Scientist: Let's take a binder for a bacterial cold shock protein, one of a family of small β-barrel proteins known for binding single-stranded nucleic acids. Here are the two sequences, each numbered from its first residue.
Target, cold shock protein: MAVFLHSGCRTSGQNLREERKREAMPEGKVKWFNEQKGFGFIEKDEGGDVFVHYSAIQSSGFKTLYEGQRVSFEVQTGQKGPAAVNVKPI
Starting binder, 69 residues: SEAARRAIRRIAREAARRGISYREFSRRPPLRYMREYAEIFSSDDMMEFIILFLQLLEAMRERERRAAQ

In silico complex, binder last:
């Protein structure tokens, strides 16, 4: 009965495209980062701030950030609230 | 940690007393408090302090957003 409304019979192709659209990651600017303690926070371009731990930094060599550095990241909610993961310099 | 919560309450009371906006607080975080507590707190306590500080910022942001409506 609802066949006319189900152009989505090709779900496998649309699922792949939806995954591609979700590859756009939030971006922001590092507000504060303490290298010796290994954490800080990022001001998101969309507004608000998010915690970042050094282990979330995706970089070979030094896992550190500097104030004002532009980064892309993902937000993951854990026991202590939202935190940035997969943090990459841009 | 009770120490991190006490520190956040101190900062929140100071911000309220001075009428500091979210924009001002977010643009110029209280580095003197962060520097002071970083010397006192363990790494775990300092981490919780930062997390609670970010929660305070979000609460201030949300309050100002609602008041603008």
């Amino acid at each position: 009965m609802a066949v006319f409304l189900h152009s989505g019979c090709r779900t496998s192709g649309q699922n792949l495209r939806e995954e591609r659209k979700r590859e756009a990651m939030p971006e922001g600017k590092v507000k504060w980062f303490n290298e010796q303690k290994g954490f800080g926070f990022i001001e998101k371009d969309e507004g608000g701030d998010v915690f970042v731990h050094y282990s979330a930094i995706q970089s070979s060599g030094f896992k550190t950030l500097y104030e004002g550095q532009r980064v892309s990241f993902e937000v993951q909610t854990g026991q202590k609230g939202p935190a940035a993961v997969n943090v990459k310099p841009i | 940690s009770e120490a991190a919560r006490r520190a956040i309450r101190r900062i929140a009371r100071e911000a309220a007393r001075r009428g500091i906006s979210y924009r001002e607080f977010s643009r110029r975080p209280p580095l003197r408090y962060m520097r002071e507590y970083a010397e006192i707190f363990s790494s775990d306590d300092m981490m919780e302090f930062i997390i609670l500080f970010l929660q305070l910022l979000e609460a201030m942001r949300e309050r100002e957003r609602r008041a603008a409506q």
How does this design sit on the target?

Colleague: Through its second and third helices. In helix 2, binder Leu31 and Met34 lie against target Trp32, Met34 also reaches target Phe41, and Pro29 rests on target Lys31 and Phe41. The backbone of binder Ser26 hydrogen-bonds to target Lys31. In helix 3, Met46, Met47, Ile50, Ile51 and Leu54 cover a largely aromatic surface that includes target Trp32, Phe39, Phe41 and Phe51. Further along, binder Arg61 lies over target Gly47. All of this, poses and binding outcomes alike, comes from a structure prediction model, and none of it has been measured.

Scientist: Then I'll call the best design so far the reference, beginning with this one. The first mutation is Gln55Ala, in helix 3. It swaps a polar side chain for a very small one. What happens?

Colleague: Gln55Ala is predicted to be damaging, so the reference stays as it is. Binder Gln55 is only marginally in contact with target Lys80, and with Ala55 the model finds no placement it is confident in. Losing so slight a contact doesn't explain the result.

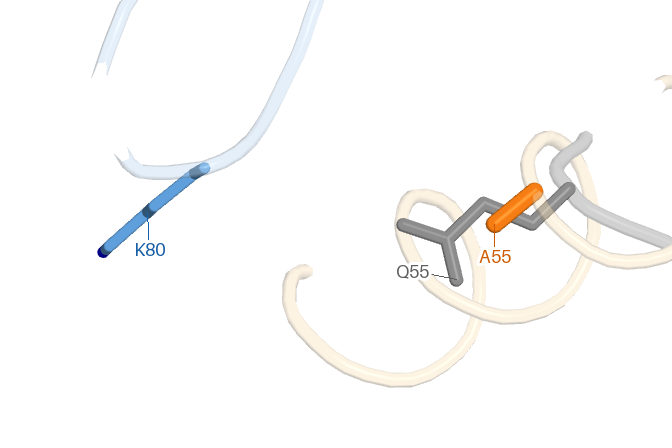
Close-up of Gln55Ala with target Lys80 in blue; the old side chain is gray and the new one orange. Dashes in these pictures mark polar contacts in a single prediction; the text follows the consensus of the predictions, so the two can differ.

Scientist: Next is Ser26Arg, at the helix 2 position near target Lys31. A small polar residue becomes a long, positively charged one.

Colleague: This design is predicted to be damaging, and the reference is unchanged. The backbone hydrogen bond to target Lys31 survives, and Arg26 gains a salt bridge with target Glu43. But the new positive charge also sits close to target Lys31, and that repulsion may offset the gain. Elsewhere, binder Ala38 picks up a backbone hydrogen bond to target Lys37, while binder Met46 loses its contact with that same lysine.

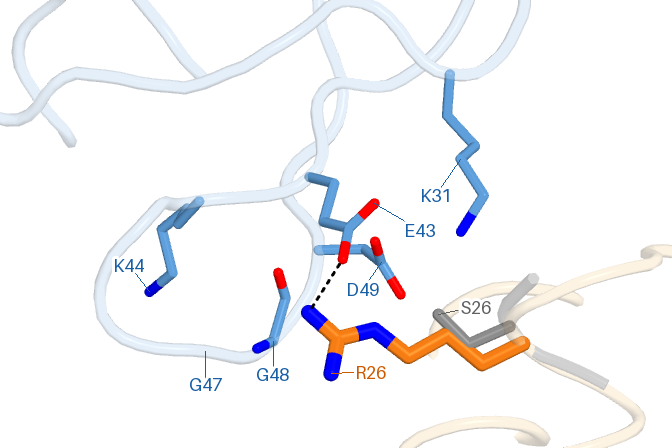
Close-up of Ser26Arg with target Lys31, Glu43, Lys44, Gly47, Gly48 and Asp49.

Scientist: What about Ile50Lys, in the middle of helix 3?

Colleague: It is predicted to be highly damaging, so Ile50 stays. In the reference, this isoleucine is pressed against target Trp32, Phe39 and Phe51. With Lys50 the confident pose disappears. A likely reason is polarity: a charged side chain is poorly suited to a surface made of three aromatic rings.

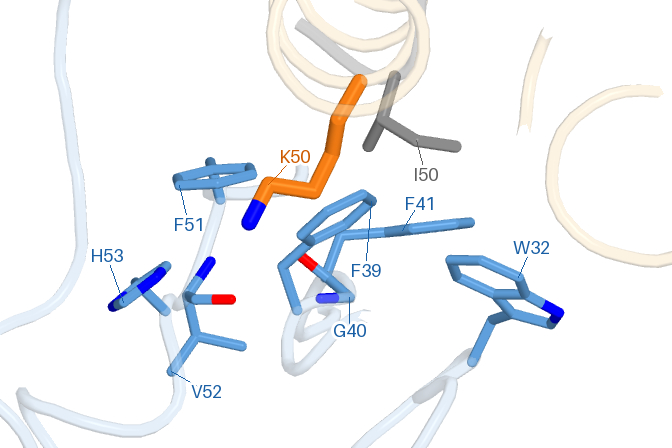
Close-up of Ile50Lys, laid onto the earlier design's pose, with target Trp32, Phe39, Gly40, Phe41, Phe51, Val52 and His53.

Scientist: One helical turn further on is Leu54Ile, which keeps the same atoms but moves the branch point.

Colleague: Leu54Ile is predicted to be advantageous, and it becomes part of the new reference. Leu54 touches target Phe41, Val50 and Phe51. Ile54 keeps all three and adds target Asp49. Since the two side chains are equally greasy and equal in size, the difference probably lies in their shape.

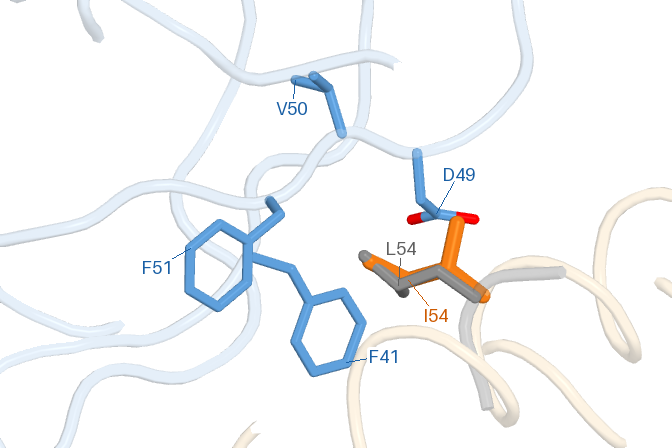
Close-up of Leu54Ile with target Phe41, Asp49, Val50 and Phe51.

Scientist: With Ile54 in place, how does Ser26Arg do on this reference?

Colleague: Here it is predicted to be highly damaging, and Ser26 remains. The backbone hydrogen bond to target Lys31 is present in the reference, but the Arg26 design has no confident pose at all. Extra positive charge near target Lys31 is again a plausible problem, though without a reliable pose that can't be checked.

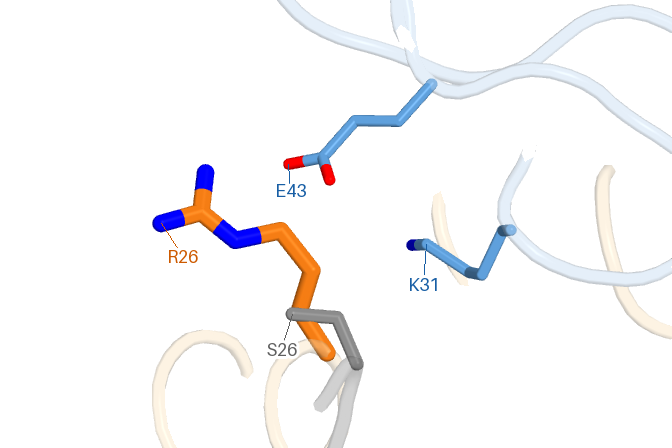
Close-up of Ser26Arg on the Ile54 reference, laid onto the earlier design's pose, with target Lys31 and Glu43.

Scientist: Now Glu58Met, toward the end of helix 3. It trades a negative charge for a long nonpolar chain.

Colleague: The prediction is highly damaging, and the reference keeps Glu58. That glutamate only grazes target Gly48, yet with Met58 the model can no longer place the binder confidently. The contacts offer no explanation for so large an effect from such a peripheral residue.

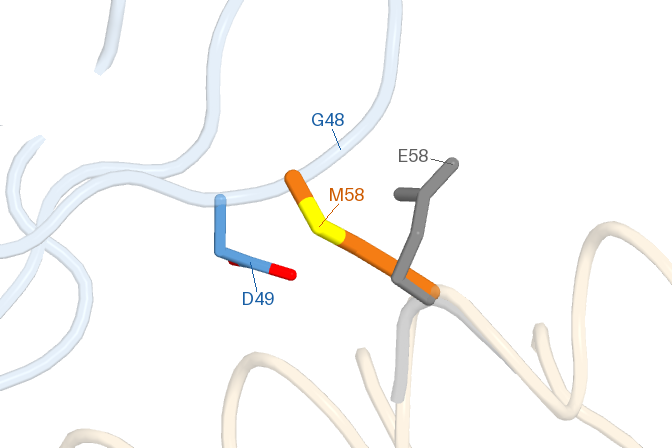
Close-up of Glu58Met, laid onto the earlier design's pose, with target Gly48 and Asp49.

Scientist: Met47Leu looks conservative on paper, one nonpolar side chain for another. Does it behave that way?

Colleague: No, it is predicted to be highly damaging, so Met47 stays. The methionine lies against target Phe39 and Phe51, and the leucine version loses its confident pose. Leucine is shorter and less flexible, which may matter here, but the contacts alone don't settle it.

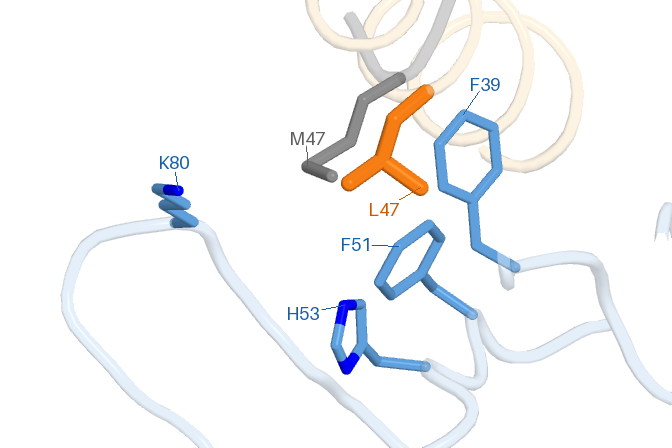
Close-up of Met47Leu, laid onto the earlier design's pose, with target Phe39, Phe51, His53 and Lys80.

Scientist: Back in helix 2, consider Ala38Val, a modest increase in bulk.

Colleague: Ala38Val is predicted to be highly damaging, and the reference is retained. Binder Ala38 contributes a backbone hydrogen bond to target Lys37, and no confident pose remains once valine is there. Valine has a backbone too, so the added bulk is the likelier culprit, perhaps because there is little room around this residue.

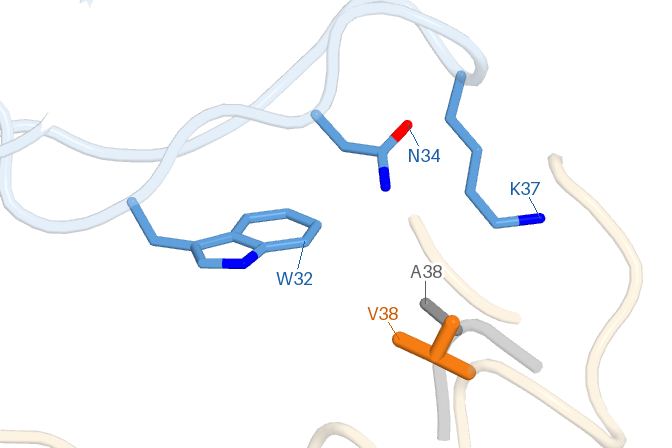
Close-up of Ala38Val, laid onto the earlier design's pose, with target Trp32, Asn34 and Lys37.

Scientist: And Leu31Val, also in helix 2, which goes the other way and trims a nonpolar side chain?

Colleague: Leu31Val is predicted to be strongly advantageous, so the reference now carries Val31 and Ile54. Leu31 contacts target Trp32 and Glu67. Val31 keeps the tryptophan, gives up the glutamate and touches target Lys31 instead. One reading is that a compact nonpolar residue fits beside the tryptophan better than a longer one, which leaves less greasy surface against an acidic residue.

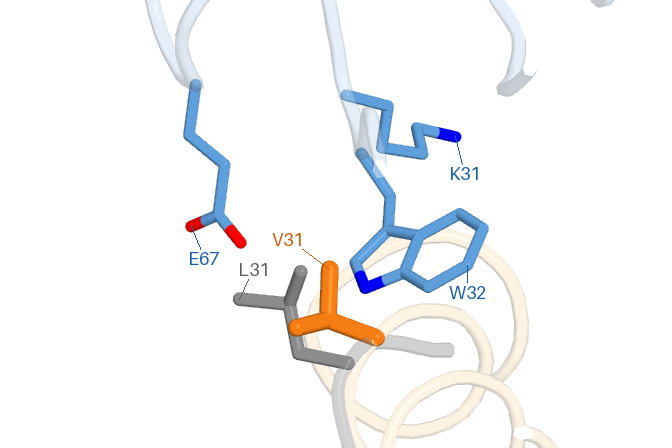
Close-up of Leu31Val with target Lys31, Trp32 and Glu67.

Scientist: Does Ser26Arg fare any differently on the Val31/Ile54 reference?

Colleague: It is predicted to be highly damaging here as well, and Ser26 is kept. This time there is a pose to look at. Arg26 holds the backbone hydrogen bond to target Lys31 and forms a salt bridge with target Glu43. Meanwhile, binder Val31 loses its contact with target Lys31, and binder Ala38 loses one with target Trp32. The new salt bridge evidently doesn't make up for the change, but two lost contacts are a thin explanation for an effect this large.

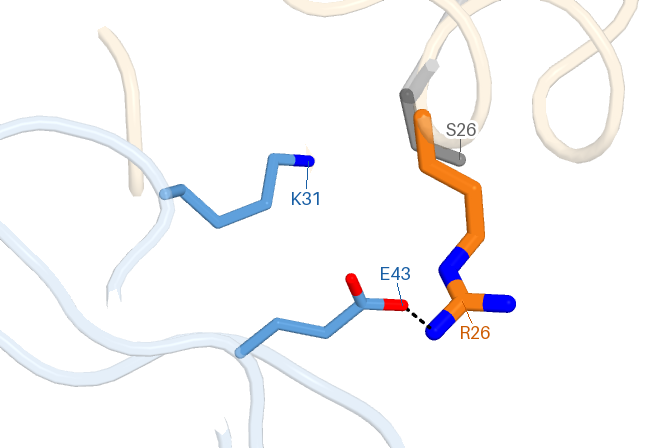
Close-up of Ser26Arg on the Val31/Ile54 reference with target Lys31 and Glu43.

Scientist: Then Arg35Val, one turn along from Val31. It removes a positive charge.

Colleague: Arg35Val is predicted to be highly damaging, leaving the reference as it was. Binder Arg35 makes a salt bridge with target Glu67. Valine carries no charge and cannot replace it, and the model has no confident pose for the result. Loss of that charge pairing is the simplest inference.

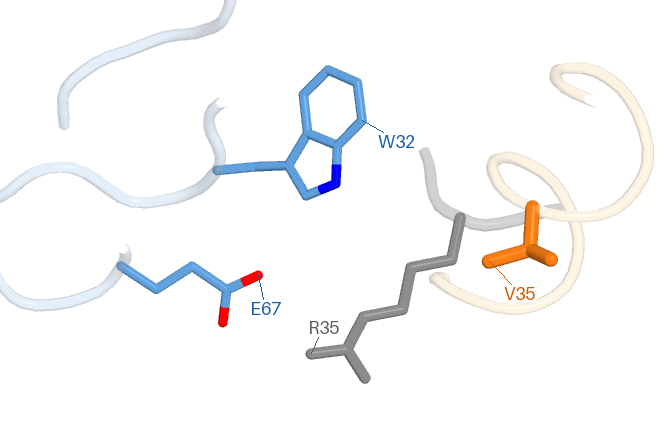
Close-up of Arg35Val, laid onto the earlier design's pose, with target Trp32 and Glu67.

Scientist: Position 50 comes up again, this time as Ile50Val, a nonpolar residue one carbon smaller.

Colleague: Ile50Val is predicted to be advantageous, and the reference becomes Val31/Val50/Ile54. Ile50 touches target Trp32, Phe39, Phe41 and Phe51, whereas Val50 keeps only the contacts with Phe39 and Phe51. Binder Ala38 also loses its contact with target Trp32. So the design improves in the prediction while its contacts thin out, which the contact list can't account for. Relief of crowding is possible, but that is a guess.

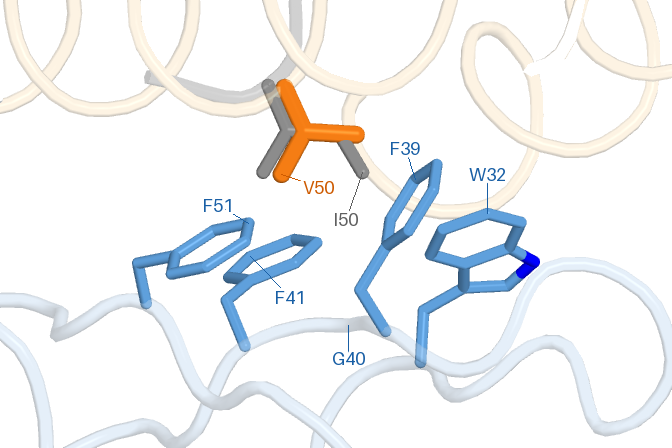
Close-up of Ile50Val with target Trp32, Phe39, Gly40, Phe41 and Phe51.

Scientist: Near the far end of helix 3, Arg61Leu replaces a charged side chain with a nonpolar one.

Colleague: That design is predicted to be highly damaging, and Arg61 stays. The arginine lies across target Gly47 and Gly48, and with Leu61 the confident pose is gone. Arginine is longer than leucine and charged, and either property could be what this site needs.

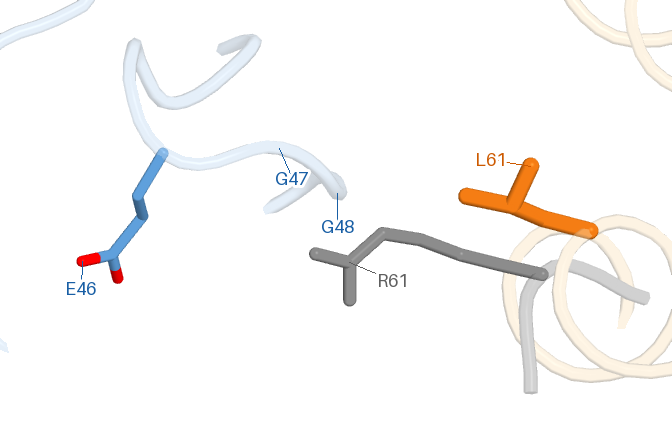
Close-up of Arg61Leu with target Glu46, Gly47 and Gly48.

Scientist: What does a larger, aromatic side chain do in Ile51Phe?

Colleague: Ile51Phe is predicted to be tolerated, with essentially no change, so the reference keeps Ile51. Both residues contact target Phe51 and Lys80, and Phe51 of the binder also reaches target Gly81. The extra size seems to be accommodated without bringing a visible benefit.

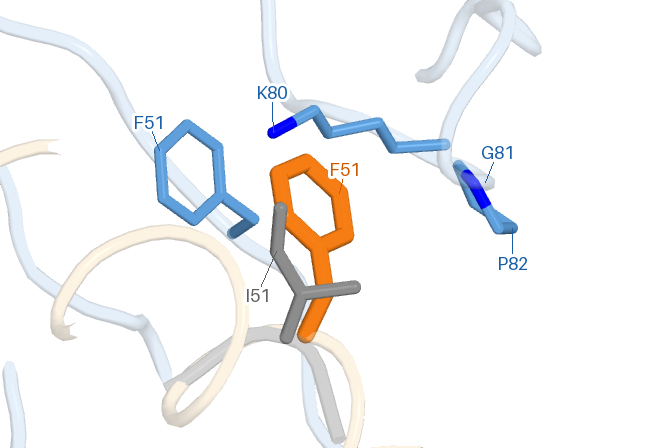
Close-up of Ile51Phe with target Phe51, Lys80, Gly81 and Pro82.

Scientist: Phe41Glu falls in the loop between helices 2 and 3. It turns an aromatic residue into an acidic one.

Colleague: It is predicted to be highly damaging, and the reference is unchanged. The backbone of binder Phe41 hydrogen-bonds to target Lys37, and the Glu41 design has no confident pose. Glutamate could in principle make the same backbone bond, so the phenylalanine side chain probably matters in some other way, perhaps within the binder itself. The contacts don't show how.

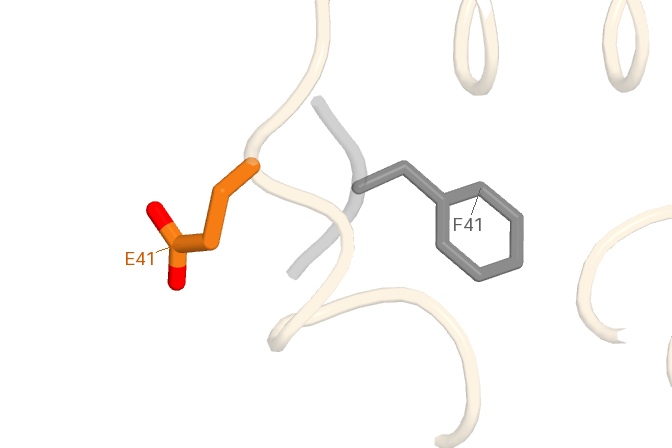
Close-up of Phe41Glu, laid onto the earlier design's pose, with no target residue near enough to be drawn.

Scientist: And Leu57Met, in helix 3, where one nonpolar side chain gives way to a longer one?

Colleague: Leu57Met is predicted to be tolerated, neither helping nor hurting, and Leu57 remains in the reference. Leu57 just reaches target Asp49, while Met57 makes fuller contact with it and adds target Phe41. The longer chain finds more to touch, yet the predicted outcome doesn't move.

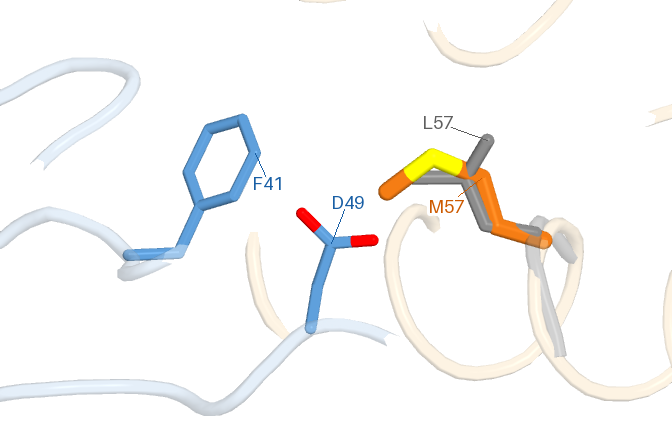
Close-up of Leu57Met with target Phe41 and Asp49.

Scientist: Position 61 returns with Arg61Val, smaller still than leucine.

Colleague: The prediction is again highly damaging, so Arg61 is kept. Its contacts with target Gly47 and Gly48 have no confident counterpart once valine is in place. Like leucine, valine is both shorter than arginine and uncharged, so the two designs together still don't separate length from charge.

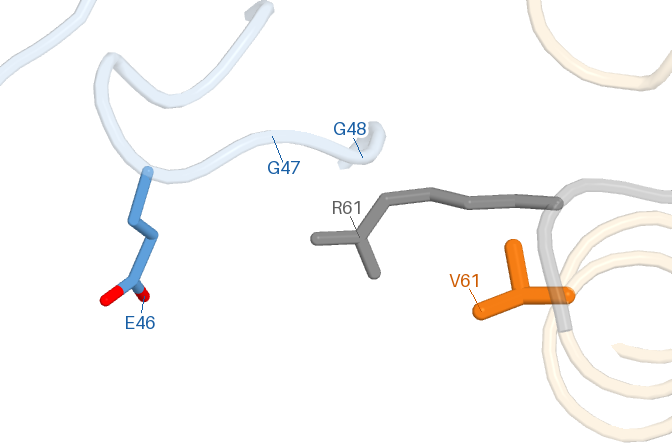
Close-up of Arg61Val with target Glu46, Gly47 and Gly48.

Scientist: Last, Met47Glu puts a negative charge at a position that faces aromatic residues.

Colleague: Met47Glu is predicted to be tolerated, about level with the reference, which keeps Met47. Glu47 still lies against target Phe39 and Phe51, and it gains a salt bridge with target Lys80. That charge pairing may pay for the loss of a nonpolar side chain.

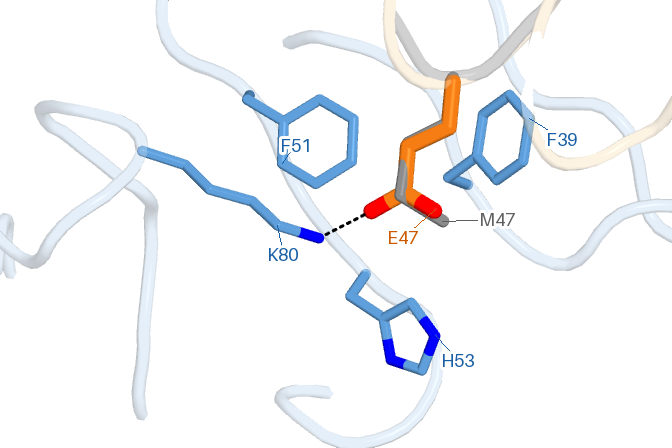
Close-up of Met47Glu with target Phe39, Phe51, His53 and Lys80.

Scientist: So which design ends up best?

Colleague: The one carrying Leu31Val/Ile50Val/Leu54Ile. It is predicted to be strongly advantageous compared with the starting design, and its modelled interface is a confident one.
Final binder: SEAARRAIRRIAREAARRGISYREFSRRPPVRYMREYAEIFSSDDMMEFVILFIQLLEAMRERERRAAQ

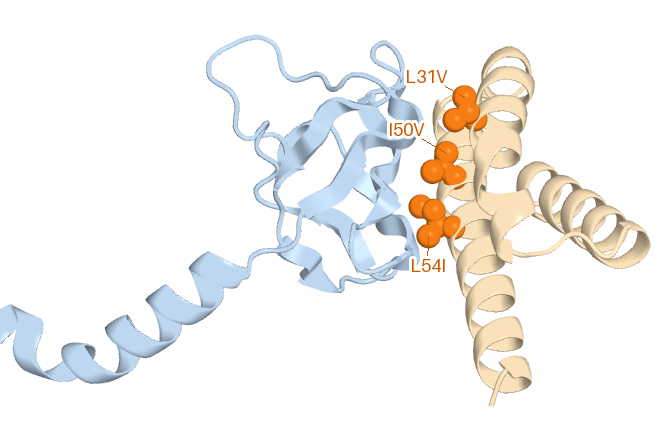
The whole final complex, with the target in pale blue, the binder in pale orange and the side chains that differ from the start shown as orange spheres.

Scientist: What does this target want from a binder, then?

Colleague: Mostly, the predictions favor nonpolar side chains from two helices over target Trp32, Phe39, Phe41 and Phe51. Binder positions 31, 34, 46, 47, 50, 51 and 54 carry that surface. Branched residues do well at three of them: valine is favored over leucine at 31 and over isoleucine at 50, and isoleucine over leucine at 54. Position 51 accepts isoleucine or phenylalanine. Met34 and Met46 are never varied, so their contacts are the only evidence for them.

Scientist: Is "keep it greasy" a safe rule there?

Colleague: Not everywhere. Lysine at 50 is predicted to be highly damaging, but glutamate at 47 is tolerated, with target Lys80 there to pair with, while leucine at 47 is highly damaging. Each position needs its own test.

Around the aromatic patch, the predictions favor keeping arginine at 35, facing target Glu67, and at 61, over target Gly47 and Gly48. They also favor a small residue at 26, where arginine is damaging on every reference tried despite its salt bridge in two of them, and alanine rather than valine at 38. Phe41 in the loop is best not exchanged for glutamate. Gln55 and Glu58 are also better left alone than changed to alanine and methionine, respectively, though their contacts don't say why. Position 57 is more forgiving, taking leucine or methionine.

The things to avoid are a positive charge among the aromatics at 50, added bulk at 38, and the loss of either arginine. And more contacts don't guarantee a better prediction: Ile50Val improves the design with fewer, and Leu57Met gains some for no benefit.